Interviewer: The target is a metallo-beta-lactamase superfamily protein from Alphaproteobacteria.

Its sequence is: MKQISDRLWISPQIETGAIAALKDKGFAGIVNNRPDGEEPRQPAAATNRLEAEAHGLNYTHIPIVPGQISEDQVRDFQNALNDSDGPVIAHCKTGTRSATLYAIGEVMDGRMSHTEVKELGERLGVDLTGATKWLQSHGYS

The starting minibinder, 70 residues long, is: NENDEGMSPDTRAYRRARERARRLARLIAVIVRAIENGEEESVEFYKELLDPEEMRVDRRFLAMLARLSR

Where do they meet?

Designer: The site centers on a target helix carrying G17, A18, A21, L22, D24 and K25, the preceding loop from S11 to E15, and nearby M1 and I89. The binder faces it mainly with the first two of its three helices. Every structure and every verdict on binding here is computed, not measured.

Interviewer: Each round is compared with the best design so far, the reference. What does Y to S at binder position 46 do?

Designer: It is predicted to be very damaging. Y46 hydrogen-bonds to the backbone of target Q13 and E15 and rests against E15 and A18. Serine keeps no lasting contact, probably because its hydroxyl cannot reach as far and it has no ring to fill the space.

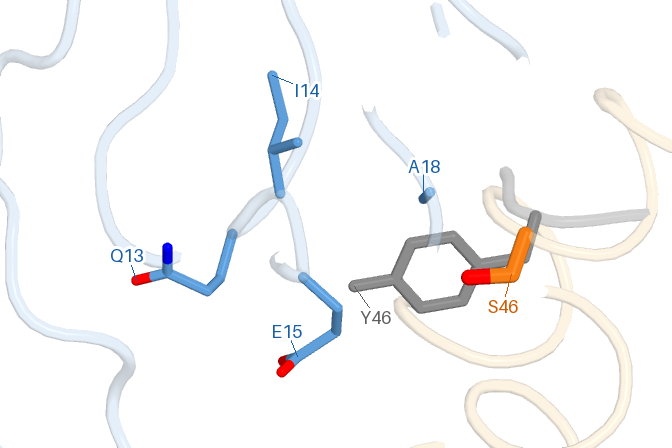
Y to S at position 46, with the old side chain gray, the new one orange, and target Q13, I14, E15 and A18 blue. Only one of the repeated predictions is pictured each time, with dashes for its possible hydrogen bonds; the text follows the consensus of the predictions, so the two can differ.

Interviewer: What about A to R at position 13, R to S at 23, N to R at 37 and D to T at 51?

Designer: The set ranks better and becomes the reference. R23 lay against target A20 and formed a salt bridge with D24; S23 hydrogen-bonds to D24 and the backbone of A21, while binder R20 takes over the salt bridge. R37 touches target R41 despite their like charges, and positions 13 and 51 make no stable contact. The polar network around D24 may help, but no single substitution can be credited.

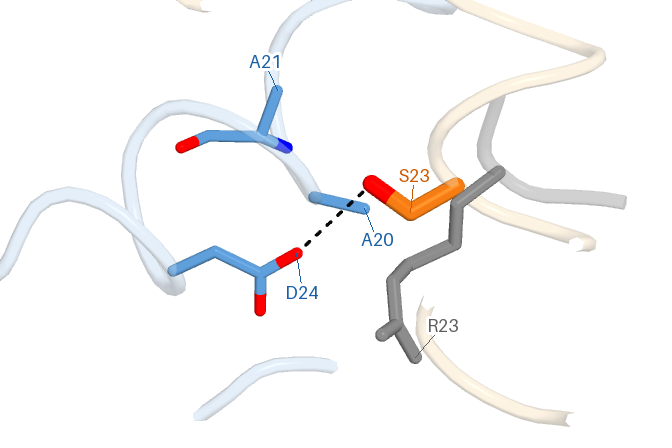
R to S at position 23, beside target A20, A21 and D24.

Interviewer: And L to D at position 50?

Designer: The calculation strongly disfavors it. L50, in a loop, only grazes target K25, and the variant cannot be placed reliably. So faint a contact does not explain the loss.

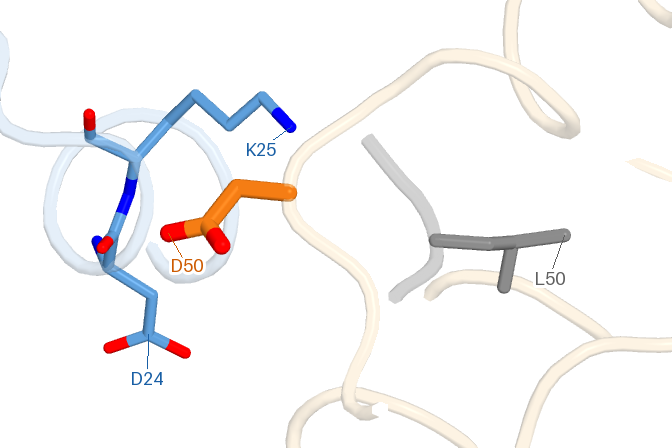
L to D at position 50, overlaid on the reference pose near target D24 and K25.

Interviewer: R to A at position 16?

Designer: It is predicted to be tolerated, ranking about level, and the reference stays. Neither residue at this first-helix position engages the target.

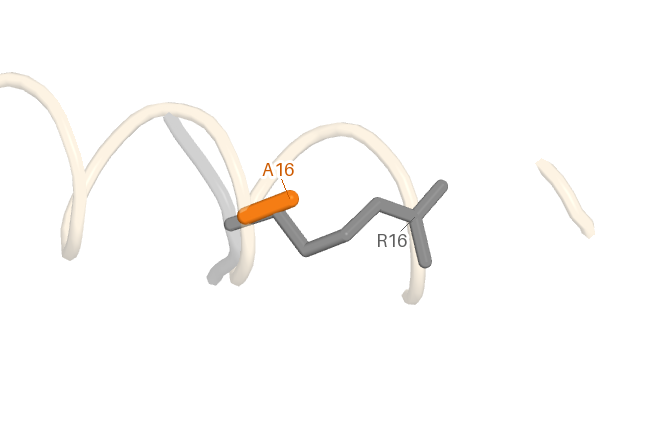
R to A at position 16, with no target residue close enough to draw.

Interviewer: How does a round combining R to H at position 26, V to T at 30, F to M at 45 and E to N at 48 fare?

Designer: It ranks far worse. F45 nestles among target M1, S11, P12, I14 and I89, whereas methionine reaches only M1 and S11. Position 26 loses a salt bridge to target E51, position 30 its contact with G17, and position 48 its hydrogen bond to the M1 backbone. Any of these could contribute.

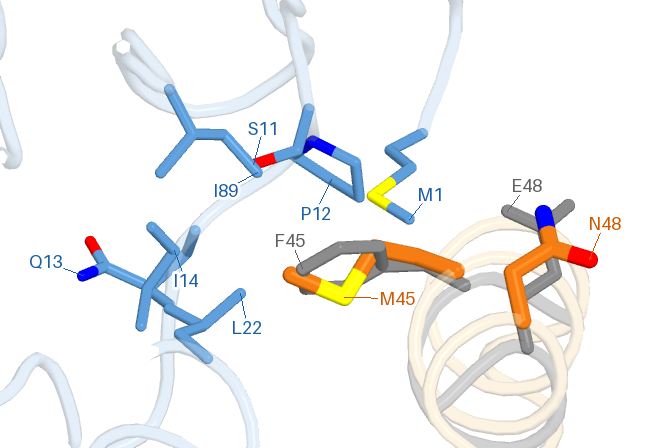
F to M at position 45 and E to N at 48, with target residues including M1, S11, P12, I14 and I89.

Interviewer: Take L to F at position 27, V to I at 30, R to K at 37 and E to L at 48.

Designer: Together they are predicted to destabilize the complex greatly, leaving no dependable binding geometry. In the reference, L27 lies against target A18 and A21, and V30 against E15 and G17. Such small residues let helices approach closely, so added bulk may not fit, though the other substitutions could also matter.

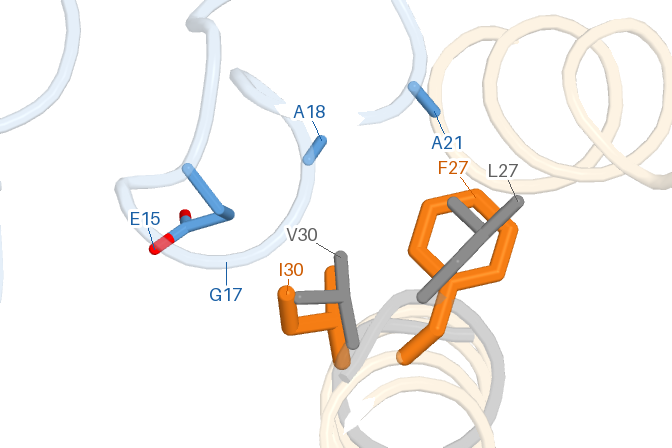
V to I at position 30 and L to F at 27, facing target E15, G17, A18 and A21.

Interviewer: What happens with Y to I at position 46?

Designer: It is heavily disfavored by the calculation. Isoleucine merely brushes target A18 and cannot hydrogen-bond to Q13 or E15. Alongside the serine result, this suggests that neither a hydroxyl nor hydrophobic bulk is enough alone.

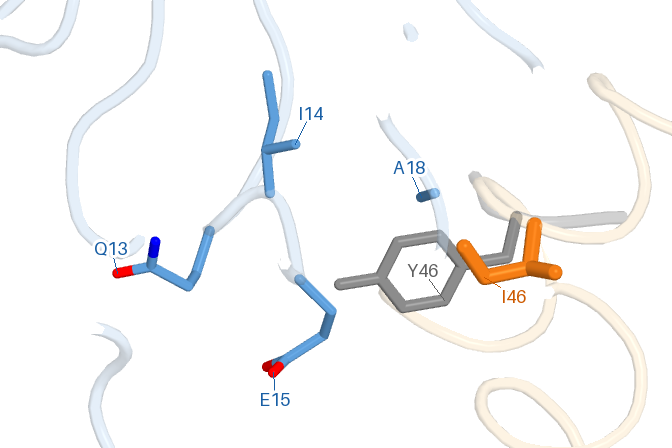
Y to I at position 46, beside target Q13, I14, E15 and A18.

Interviewer: And F to W at position 45?

Designer: That ranks worse. Tryptophan stays in the pocket but trades target I14 for L22, and binder S23 loses its bond to the A21 backbone. The larger ring may shift how the binder sits.

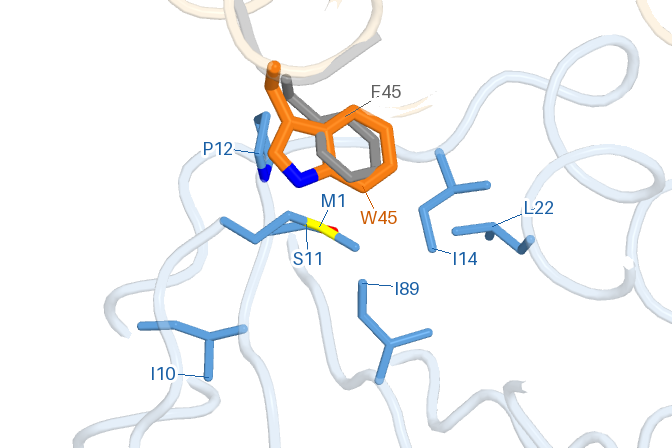
F to W at position 45, among target residues including M1, P12, I14, L22 and I89.

Interviewer: L to Y at position 50?

Designer: It is predicted to be damaging. The light touch on target K25 disappears, as do the hydrogen bonds from binder S23 to A21 and D24. Since aspartate is also disfavored here, leucine may support the binder's own shape.

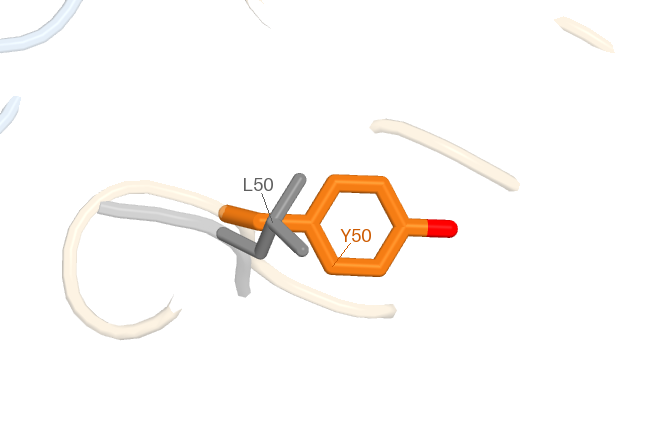
L to Y at position 50, with no target residue in drawing range.

Interviewer: How about F to R at position 45?

Designer: This ranks far below the reference, with no trustworthy placement on the target. The largely nonpolar pocket around target M1, I14 and I89 probably cannot compensate for burying a charge.

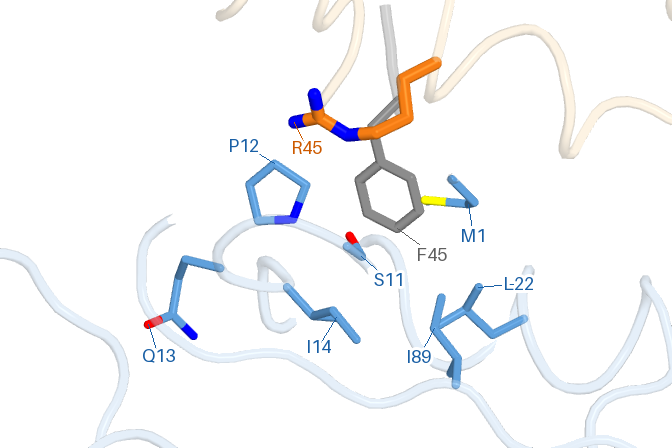
F to R at position 45, with target residues including M1, P12, I14 and I89.

Interviewer: Consider L to K at position 27, R to F at 37, Y to H at 46 and E to L at 48.

Designer: The combination is predicted to be highly damaging. K27 only skims target G17 and A21, H46 holds E15 but loses Q13 and A18, and L48 lets go of M1. F37 still touches target R41, while binder R20 and S23 lose their links to D24. The blame cannot be apportioned.

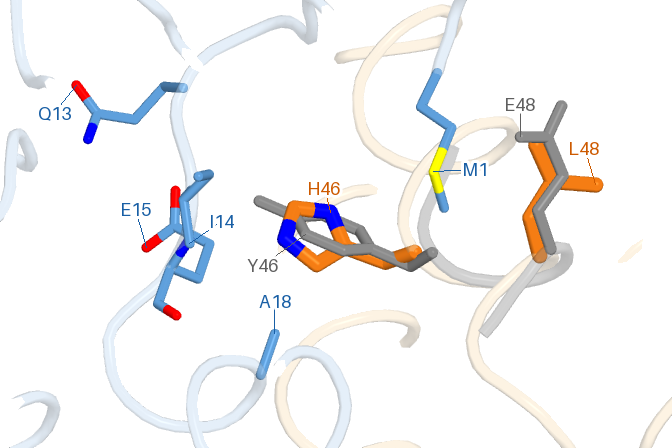
Y to H at position 46 and E to L at 48, near target M1, Q13, I14, E15 and A18.

Interviewer: What does L to Y at position 49 do?

Designer: It is predicted to destabilize the complex severely. L49 fits against target A21 and L22, and the variant has no reliable docked arrangement. Tyrosine is plausibly too large or too polar for that spot.

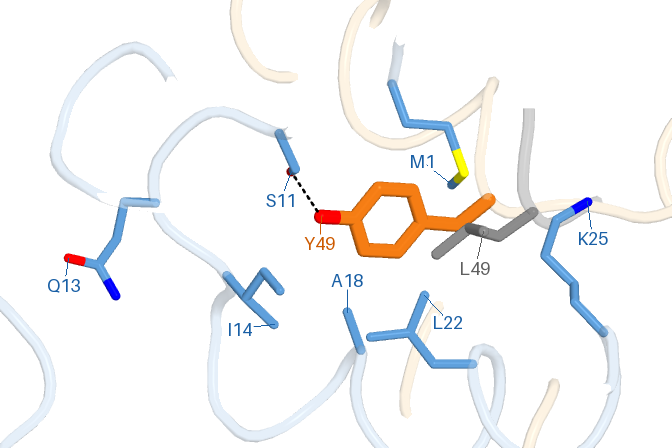
L to Y at position 49, with target residues including M1, A18, L22 and K25.

Interviewer: And L to V at position 65?

Designer: The calculation favors it, and it is carried forward in the new reference. Neither side chain at this third-helix position has a persistent target contact, so the contacts leave the gain unexplained.

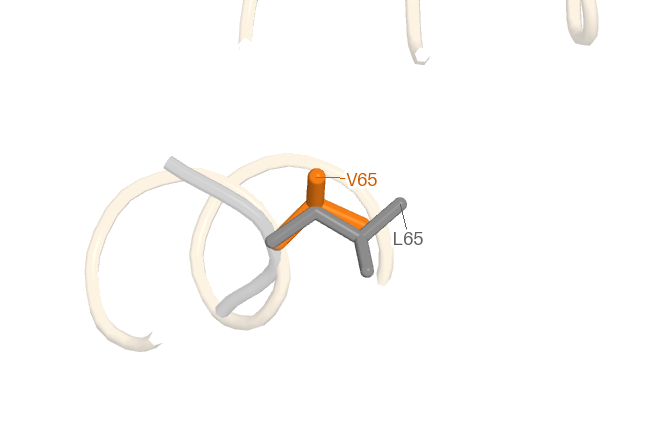
L to V at position 65, with no target residue near enough to show.

Interviewer: S to M at position 23?

Designer: It ranks worse. Methionine lies across target A20, A21 and D24 but gives up serine's hydrogen bonds. Nonpolar contact seems a poor exchange beside the charged D24.

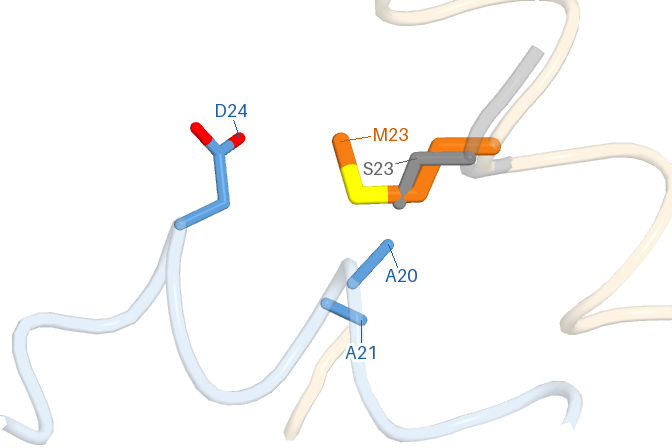
S to M at position 23, beside target A20, A21 and D24.

Interviewer: What of E to P at position 40, E to R at 44, L to A at 68 and R to Q at 70?

Designer: This round is disfavored by the calculation. Positions 40 and 44 are in the second helix, and 68 and 70 near the chain's end. None engages the target before or after, so contacts offer no explanation.

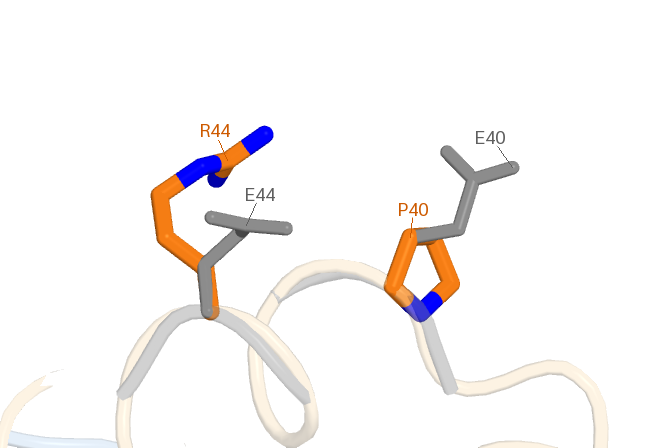
E to P at position 40 and E to R at 44, with no target residue close enough to draw.

Interviewer: And F to L at position 61?

Designer: That is predicted to be damaging. Neither residue holds a target contact. The ring might help seat the third helix within the binder, but that is conjecture.

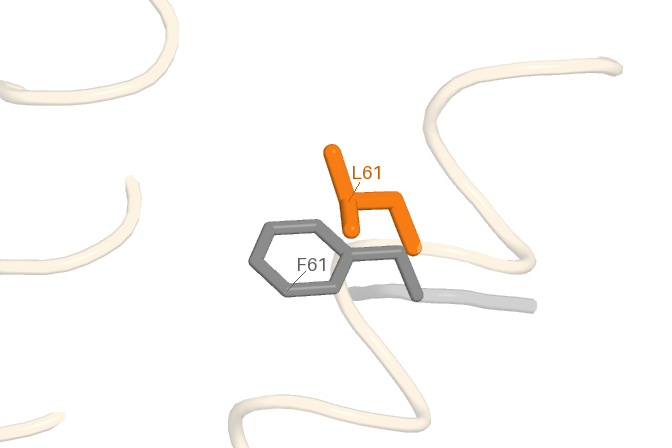
F to L at position 61, with no target residue in drawing range.

Interviewer: Which design ranks best overall?

Designer: The one carrying A to R at position 13, R to S at 23, N to R at 37, D to T at 51 and L to V at 65. It ranks far better than the start, and its interface is predicted with confidence.

Its sequence is: NENDEGMSPDTRRYRRARERARSLARLIAVIVRAIERGEEESVEFYKELLTPEEMRVDRRFLAMVARLSR

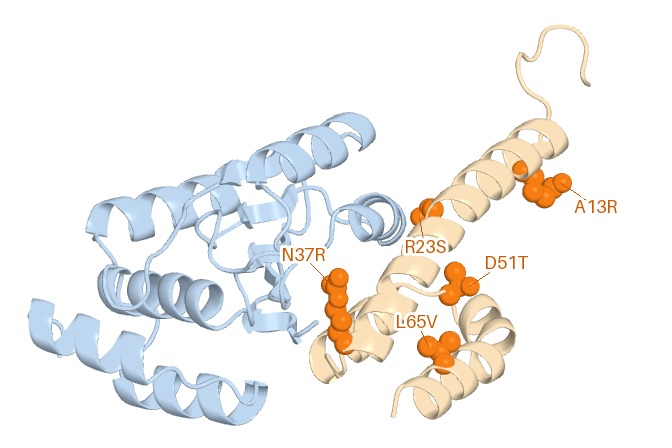
The final complex, with the target pale blue, the binder pale orange, and side chains that differ from the start as orange spheres.

Interviewer: So what does this target want from a binder?

Designer: The predictions favor a closely fitted second helix: phenylalanine at 45 in the pocket by target M1, I14 and I89, tyrosine at 46 reaching the Q13 and E15 backbone, and leucine at 49 against A21 and L22. On the first helix, they favor a small hydrogen-bonding serine at 23, accompanied by binder R20 pairing with target D24. Binder R26, V30 and E48 add contacts, though their individual worth is not isolated.

They disfavor charge or extra bulk at 45, serine or isoleucine at 46, tyrosine at 49 and methionine at 23. They also prefer L50, F61 and V65 in the binder, so a position with little or no target contact is not automatically free to change.